# Side-chain changes at a nanobody interface

Target sequence: MKDTAQTETTYTNIAVPYYGSMARPGRGFESIYILASTCAETGIVEDTRIETWTGRSARELAAWLADKKVSGIIADGFSLALEKALNSLNIWSHQEAPGEVHDVIERHWRHMVKAA

Starting nanobody sequence: EVQLVESGGGLVQAGGSLRLSCAASGFTFSDYAMYWYRQAPGKEREWVAAIAIDGWPIYADSVKGRFTISRDNSKNTVYLQMNSLKPEDTAVYYCNVGLPDSYGRGRDYWGQGTQVTVSS

A model of the two together, with the target as the first chain:
């Protein structure tokens, strides 16, 4: 029986901007994002899907990510405006070198575990 | 220790209004955005509205212009004013906050929900 337990999910969604023909972190104005459902405890990617964003501003992007229930975004850079908009909605941002989306996410999770 | 408690739900005729409240405890309320979701029977939970740390409100298209989210940091409370209610707004409404764990990863916390029923 659960009395005060208010947490249910062990998964989190991570966004990675994608352009053209291969998965890579983007520059914050990309139209295509890979959304990865990851196990919160292990960082293992359980599922991915591709979503298209058609907005024009940092706040619009942050709001769109919030609508997709994204907890964090990994890209090869972020403008100050985008970082502020994301943080204001509890969405973390992390810079990683370009690479395959699966590898980029796993690298990030490995750093988080070791830093603990 | 994180607790979110929704209230203010009930039965209302179409076109009517309700105001939901969510009392929060167990974290520094003013440091985080607060979210409202809803879930109708047999459907997935869907996002309704959010209010950013700085008070910037954002809404799902289906409620824009009818619902207003607000917060009172002195009372650790977030509100959802729902006007011009429609039968399709019938759902259990949930308050939500994502907080970092000890590794900085987000973890979702949910309230028990409050039922809103809109009769035609």
């Amino acid at each position: 029986m659960k009395d005060t337990a208010q947490t249910e999910t062990t998964y989190t969604n991570i966004a990675v901007p994608y352009y053209g023909s291969m998965a890579r972190p983007g520059r914050g104005f990309e139209s295509i994002y890979i959304l990865a459902s990851t196990c919160a405890e292990t960082g293992i990617v359980e599922d991915t899907r591709i979503e298209t964003w058609t907005g024009r501003s940092a706040r619009e992007l942050a709001a769109w990510l919030a609508d997709k229930k994204v907890s964090g975004i990994i890209a090869d850079g972020f403008s100050l405006a985008l970082e502020k908009a994301l943080n204001s909605l509890n969405i973390w941002s992390h810079q990683e070198a370009p690479g395959e989306v699966h590898d980029v996410i796993e690298r990030h999770w490995r750093h988080m575990v070791k830093a603990a | 220790e994180v607790q979110l408690v929704e209230s203010g739900g009930g039965l209302v005729q179409a076109g009517g209004s309700l105001r939901l409240s969510c009392a929060a405890s167990g974290f520094t309320f003013s440091d985080y955005a607060m979210y409202w979701y809803r879930q109708a029977p047999g459907k997935e939970r869907e996002w309704v509205a959010a209010i950013a740390i700085d008070g910037w409100p954002i809404y799902a298209d289906s409620v824009k212009g009818r619902f207003t989210i607000s917060r009172d940091n002195s009372k650790n409370t977030v509100y959802l004013q729902m006007n011009s209610l429609k039968p399709e707004d019938t759902a259990v409404y949930y308050c939500n906050v994502g907080l970092p764990d000890s590794y900085g990863r987000g973890r979702d916390y949910w309230g028990q929900g409050t039922q809103v029923t809109v009769s035609s």

The target is a dinitrogenase iron-molybdenum cofactor biosynthesis domain-containing protein from Desulfuromonas sp. Residues are numbered sequentially along each chain, without antibody conventions. Structures and binding outcomes alike are computed rather than measured, reflecting a model's assessment of each interface.

The nanobody's first two binding loops, CDR1 and CDR2, meet the target's Arg59 to Asp67 helix and its Ser88 to Asn90 segment, where another helix ends. CDR3 reaches the target's N-terminal stretch, Ala40, Lys69 and C-terminal helix. Each variant is built on and compared with the template, the best design so far.

(1) Y109F removes the hydroxyl from CDR3 Tyr109, which rests on target Thr7. As a result, predicted affinity roughly holds, and the template is retained. Phe109 makes no steady contact, suggesting that the Thr7 contact contributes little.

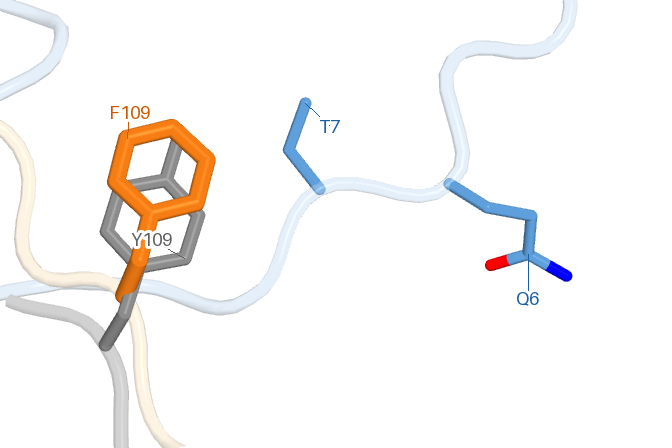
Y109F near target Gln6 and Thr7, with the old side chain gray, the new one orange and target residues blue. The close-ups each come from a single predicted structure, whose polar contacts are dashed; only those that persist from model to model count as bonds in the text.

(2) Y32H/Y109I replaces CDR1 Tyr32, which lies against target Asn90, and Tyr109, beside target Thr7. The pair weakens predicted affinity and is dropped. No reliable pose emerges. The smaller histidine may cover Asn90 less well, or branched isoleucine may disturb the base of CDR3.

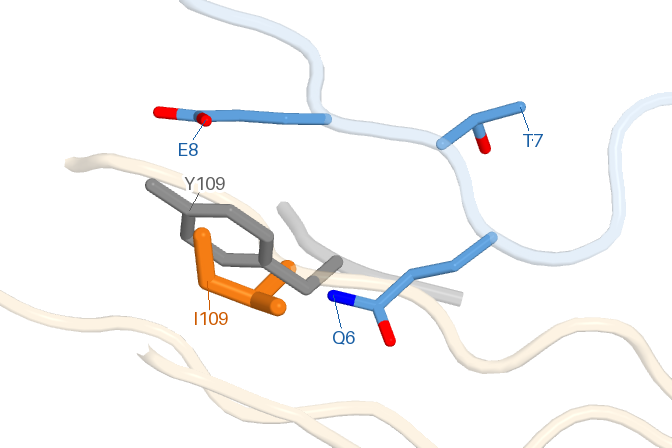
Y109I near target Gln6, Thr7 and Glu8.

(3) I53K/W56Y alters CDR2, where Ile53 touches target Ser88 and shares a backbone hydrogen bond with it, while Trp56 covers target Arg59, Ala63 and Leu89. The changes render the binder far less potent in predicted binding and are discarded. The pose is uncertain, but tyrosine offers less nonpolar surface than tryptophan, and lysine adds a charge that may be poorly accommodated.

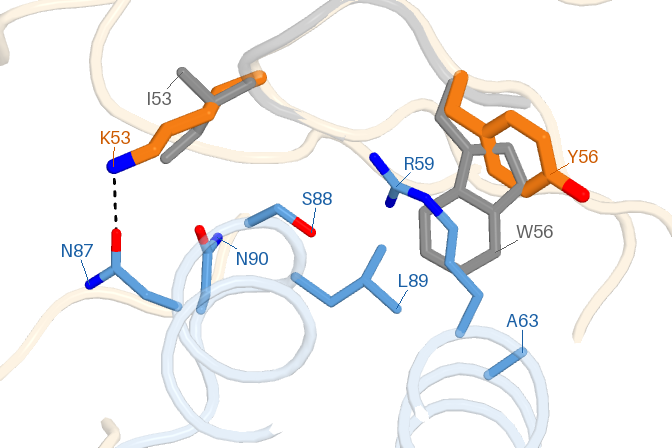
I53K/W56Y with target Arg59, Ala63, Ser88 and Leu89.

(4) I53H/D108Y changes Ile53, on target Ser88, and CDR3 Asp108, which contacts target Thr9 and forms a salt bridge with target Lys69. The predicted effect on binding is strongly detrimental, so the template stands. No dependable complex is modelled. Tyrosine cannot supply the negative charge that pairs with Lys69, though His53 may share the blame.

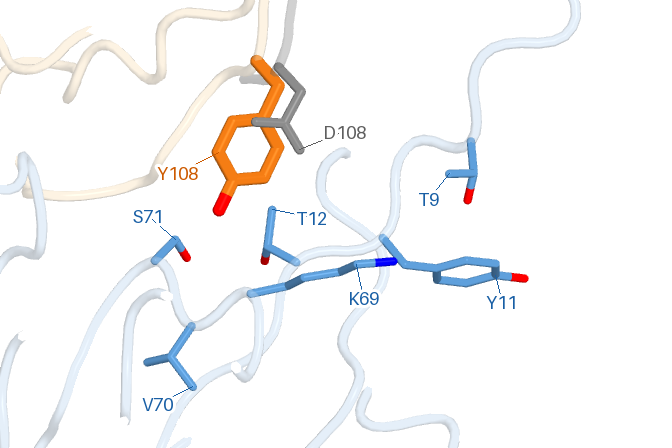
D108Y with target Thr9, Tyr11 and Lys69.

(5) Y35R/R107K replaces CDR1 Tyr35, which contacts target Ala66 and hydrogen-bonds to the target's Leu89 backbone, and CDR3 Arg107, on target Thr7. The variant is predicted to bind far less strongly than the template and is set aside. Its placement is unresolved. Putting a charge against nonpolar Ala66 seems costlier than exchanging two basic residues, but neither change is isolated.

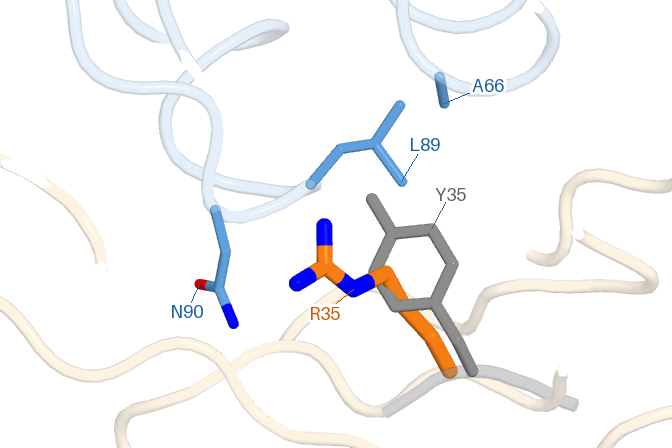
Y35R with target Ala66, Leu89 and Asn90.

(6) W56F/Y103F changes Trp56, over target Arg59, Ala63 and Leu89, and CDR3 Tyr103, against target Val113 and Ala116. Against the template, this is predicted to leave a much poorer binder, and it is not kept. There is no trustworthy pose. A smaller ring at position 56 is shared with variant 3, hinting that this patch needs the breadth of tryptophan.

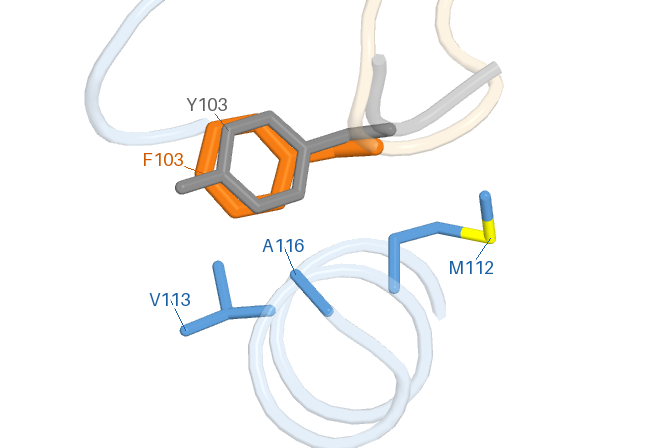
Y103F with target Met112, Val113 and Ala116.

(7) Y35D/I53V shortens Tyr35, beside target Ala66 and Leu89, and Ile53, on target Ser88. Predicted affinity falls sharply as a result, and the template stays. The new contacts cannot be assigned. Aspartate may pay heavily for shedding water beside a nonpolar surface, and valine may also lose some packing.

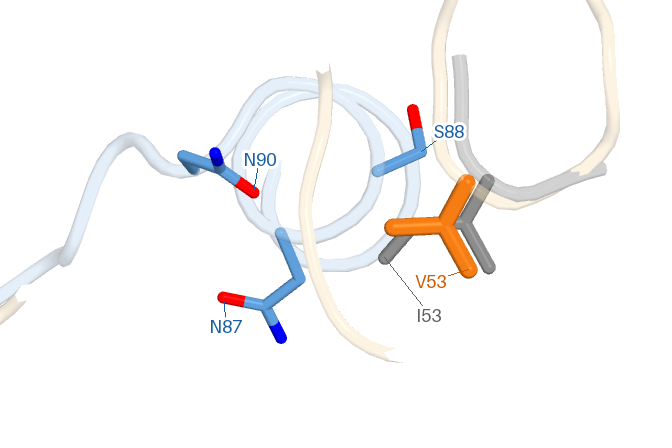
I53V with target Asn87, Ser88 and Asn90.

(8) P100L/S102P changes CDR3 Pro100 and Ser102, neither in steady contact with the target. The pair improves predicted affinity and becomes the template. Leu100 now lies against target Asn90, and Pro102 grazes target Met112. Backbone hydrogen bonds appear between binder Asp31 and target Asn90 and between binder Gly104 and target Trp92. Binder Tyr103 gains contact with target Trp109, while binder Tyr35 loses its hydrogen bond. Because proline restricts the backbone, moving it plausibly reshapes the loop for a closer fit, although the credit cannot be divided between the changes.

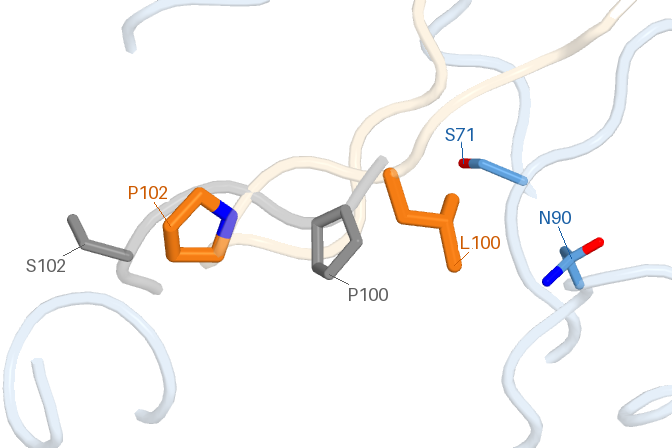
P100L/S102P with target Ser71 and Asn90.

(9) A52M/R105E replaces CDR2 Ala52, against target Ser88, and CDR3 Arg105, which lies along target Thr12, Ala40 and Trp109 and hydrogen-bonds to the Ala40 backbone. The changes make predicted binding far weaker and are rejected. No pose is well defined. Methionine may crowd Ser88, while glutamate can neither donate arginine's hydrogen bond nor offer a positive charge to the tryptophan ring.

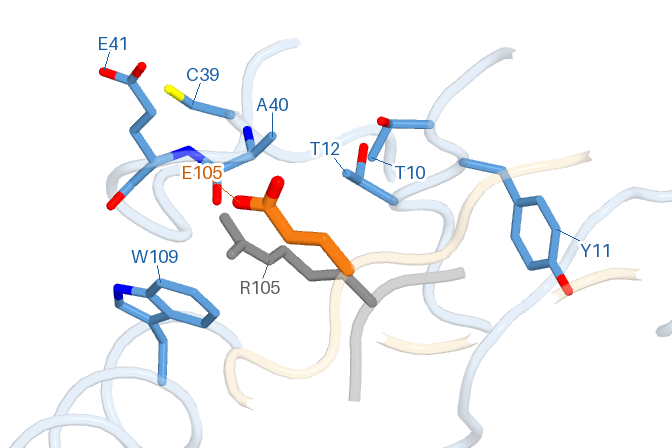
R105E laid onto the template's pose, with target Thr12, Ala40 and Trp109.

(10) A33H/D54N changes CDR1 Ala33, which touches target Leu89 and makes a backbone hydrogen bond to target Asn90, and CDR2 Asp54, which only brushes target Arg59, Lys84 and Ser88. The computed effect on binding is very unfavorable, and neither is kept. The geometry is uncertain. Histidine may push the binder's backbone away from Asn90, and asparagine gives up a negative charge near two basic residues.

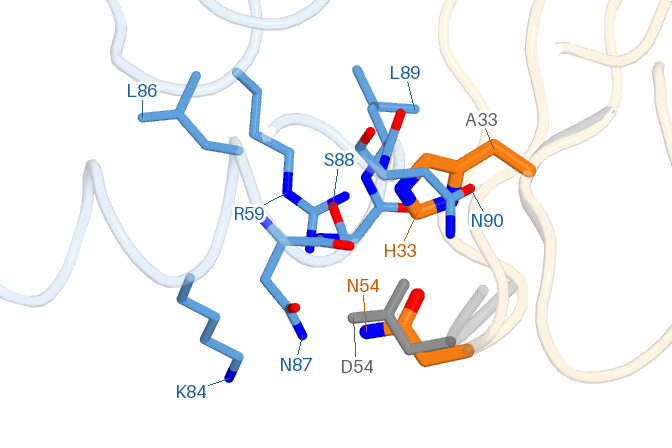
A33H/D54N laid onto the template's pose, with target Arg59, Lys84, Leu89 and Asn90.

(11) D54Y/D108T replaces Asp54, near target Arg59, Lys84 and Ser88, and Asp108, which now bonds backbone to backbone with target Thr9, touches target Tyr11 and pairs with target Lys69. The variant is expected to bind much less strongly, so the template remains. It has no reliable pose. Removing two negative charges that face basic residues is a plausible cause.

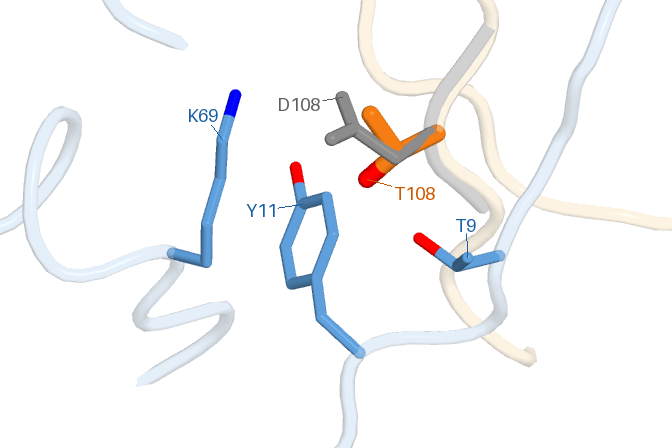
D108T laid onto the template's pose, with target Thr9, Tyr11 and Lys69.

(12) A52H enlarges Ala52, which sits against target Ser88. This is predicted to leave a far poorer binder than the template and is discarded. Although the pose is unresolved, the loss belongs to this one change. There is probably too little room for a ring, which also fits the suspected crowding by methionine.

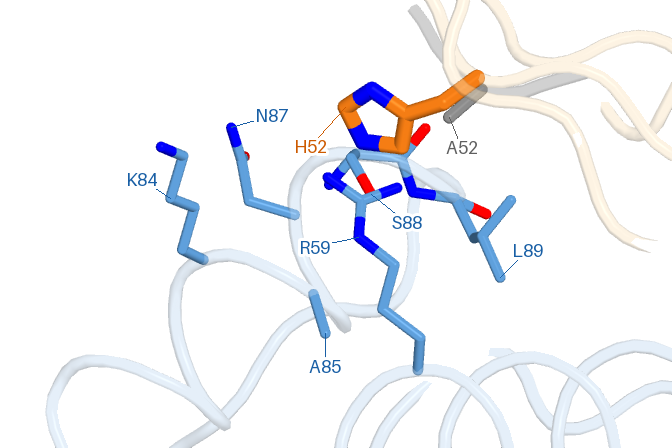
A52H laid onto the template's pose, with target Ala85, Ser88 and Leu89.

(13) Y35T/G106S changes Tyr35, on target Ala66, and CDR3 Gly106, whose backbone hydrogen-bonds to that of target Tyr11. As a result, predicted affinity decreases greatly, and the pair is dropped. Thr35 makes no lasting contact, and Ser106 loses the backbone bond, merely skimming target Thr12, Ser71 and Trp92. Binder Asp31 and Leu100 lose their contacts with target Asn90, and binder Asn96 its hydrogen bond to target Lys69. Either change may have shifted the wider interface.

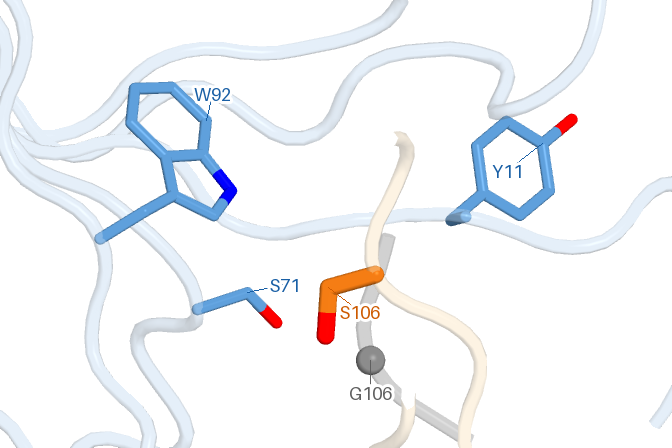
G106S with target Tyr11, Ser71 and Trp92.

(14) G106L/R107P replaces Gly106, bonded to the target's Tyr11 backbone, and Arg107, which now forms a salt bridge with target Glu8. The pair greatly weakens predicted affinity and is not adopted. No clear pose results. Proline removes the charge, and both changes restrict the backbone, perhaps preventing its pairing with the target's N-terminal stretch.

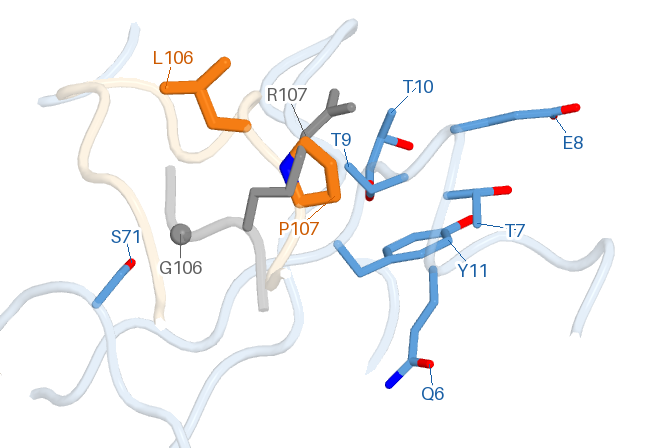
G106L/R107P laid onto the template's pose, with target Glu8, Thr9 and Tyr11.

(15) Y35S/A52D changes Tyr35, on target Ala66, and Ala52, on target Ser88. This renders the binder much less potent in modelled binding, and the template stands. The contacts are undetermined. Serine is probably too short to reach Ala66, while aspartate brings bulk and charge into an apparently tight space.

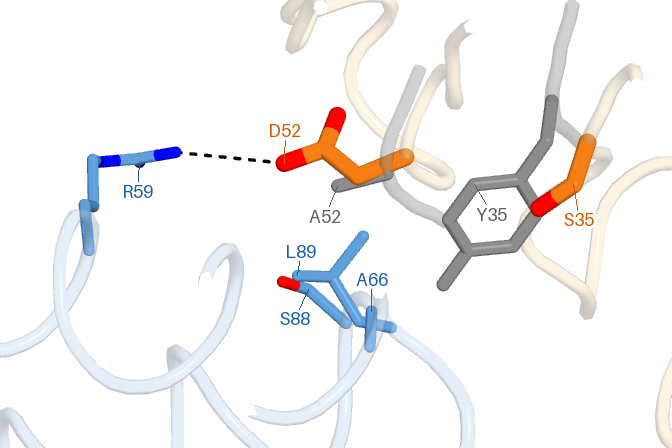
Y35S/A52D laid onto the template's pose, with target Ala66, Ser88 and Leu89.

(16) Y103L/Y109F replaces binder Tyr103, against target Trp109, Val113 and Ala116, and binder Tyr109, which now touches and hydrogen-bonds to target Glu8. The predicted effect on binding is favorable, and both changes enter the template. Leu103 keeps only the Trp109 contact, and Phe109 rests on Glu8 without the hydrogen bond. These reduced contacts do not explain the gain.

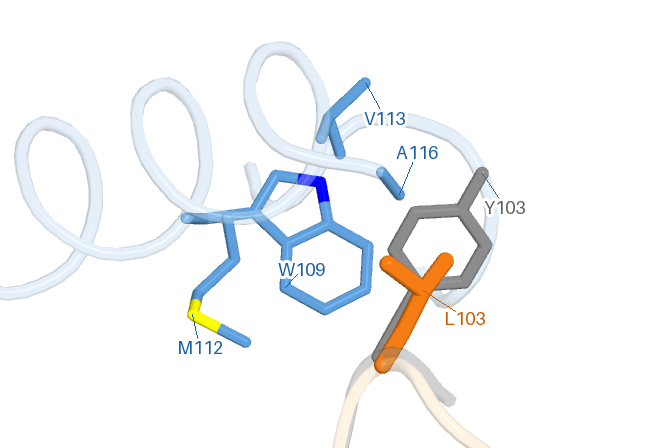
Y103L with target Trp109, Met112, Val113 and Ala116.

(17) P57T replaces CDR2 Pro57, which has no steady target contact. The variant is predicted to bind more strongly than the template and takes its place. Thr57 also stays off the target, but binder Ile53 gains contact with target Asn90. Releasing the proline constraint may let CDR2 settle closer.

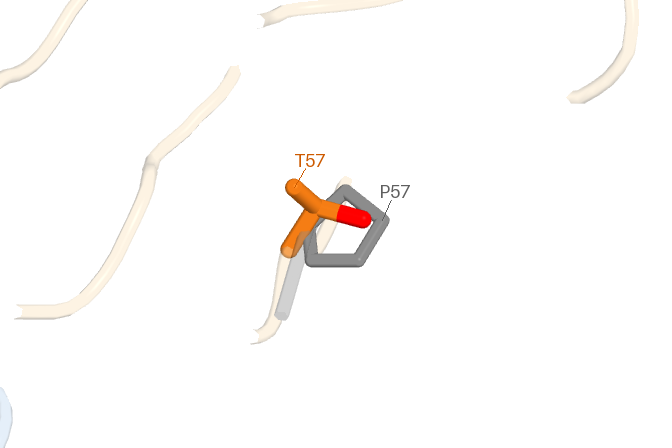
P57T, with no target residue close enough to be drawn.

The best design carries P57T/P100L/S102P/Y103L/Y109F. It is predicted to bind far better than the starting nanobody, with a confidently modelled interface.

Final sequence: EVQLVESGGGLVQAGGSLRLSCAASGFTFSDYAMYWYRQAPGKEREWVAAIAIDGWTIYADSVKGRFTISRDNSKNTVYLQMNSLKPEDTAVYYCNVGLLDPLGRGRDFWGQGTQVTVSS

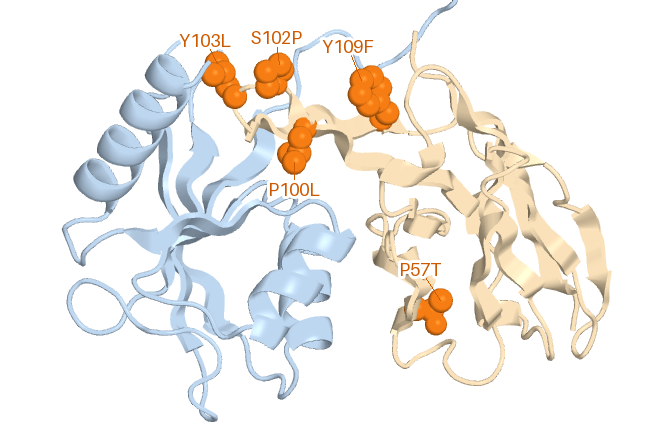
The final complex, with the target pale blue, the binder pale orange and side chains that differ from the start as orange spheres.

The predictions favor a binder that holds the target's Ser88 to Asn90 segment through backbone hydrogen bonds at positions 31, 33 and 53, with Tyr32 and Leu100 packed alongside. This close approach appears to need a small side chain at binder position 52, and probably at 33. Large aromatics, Tyr35 and Trp56, suit the target surface around Ala66, Arg59 and Leu89. In CDR3, the favored arrangement sets Leu103 and Arg105 against target Trp109, keeps a flexible Gly106 and pairs Asp108 with target Lys69.

The predictions argue against bulk at binder position 52 and, less certainly because the changes came in pairs, against replacing Tyr35 or Gly106, shrinking Trp56, reversing the charge of Arg105 or neutralizing Asp54 and Asp108. They favor preserving these anchors while adjusting the loops around them, particularly the placement of prolines.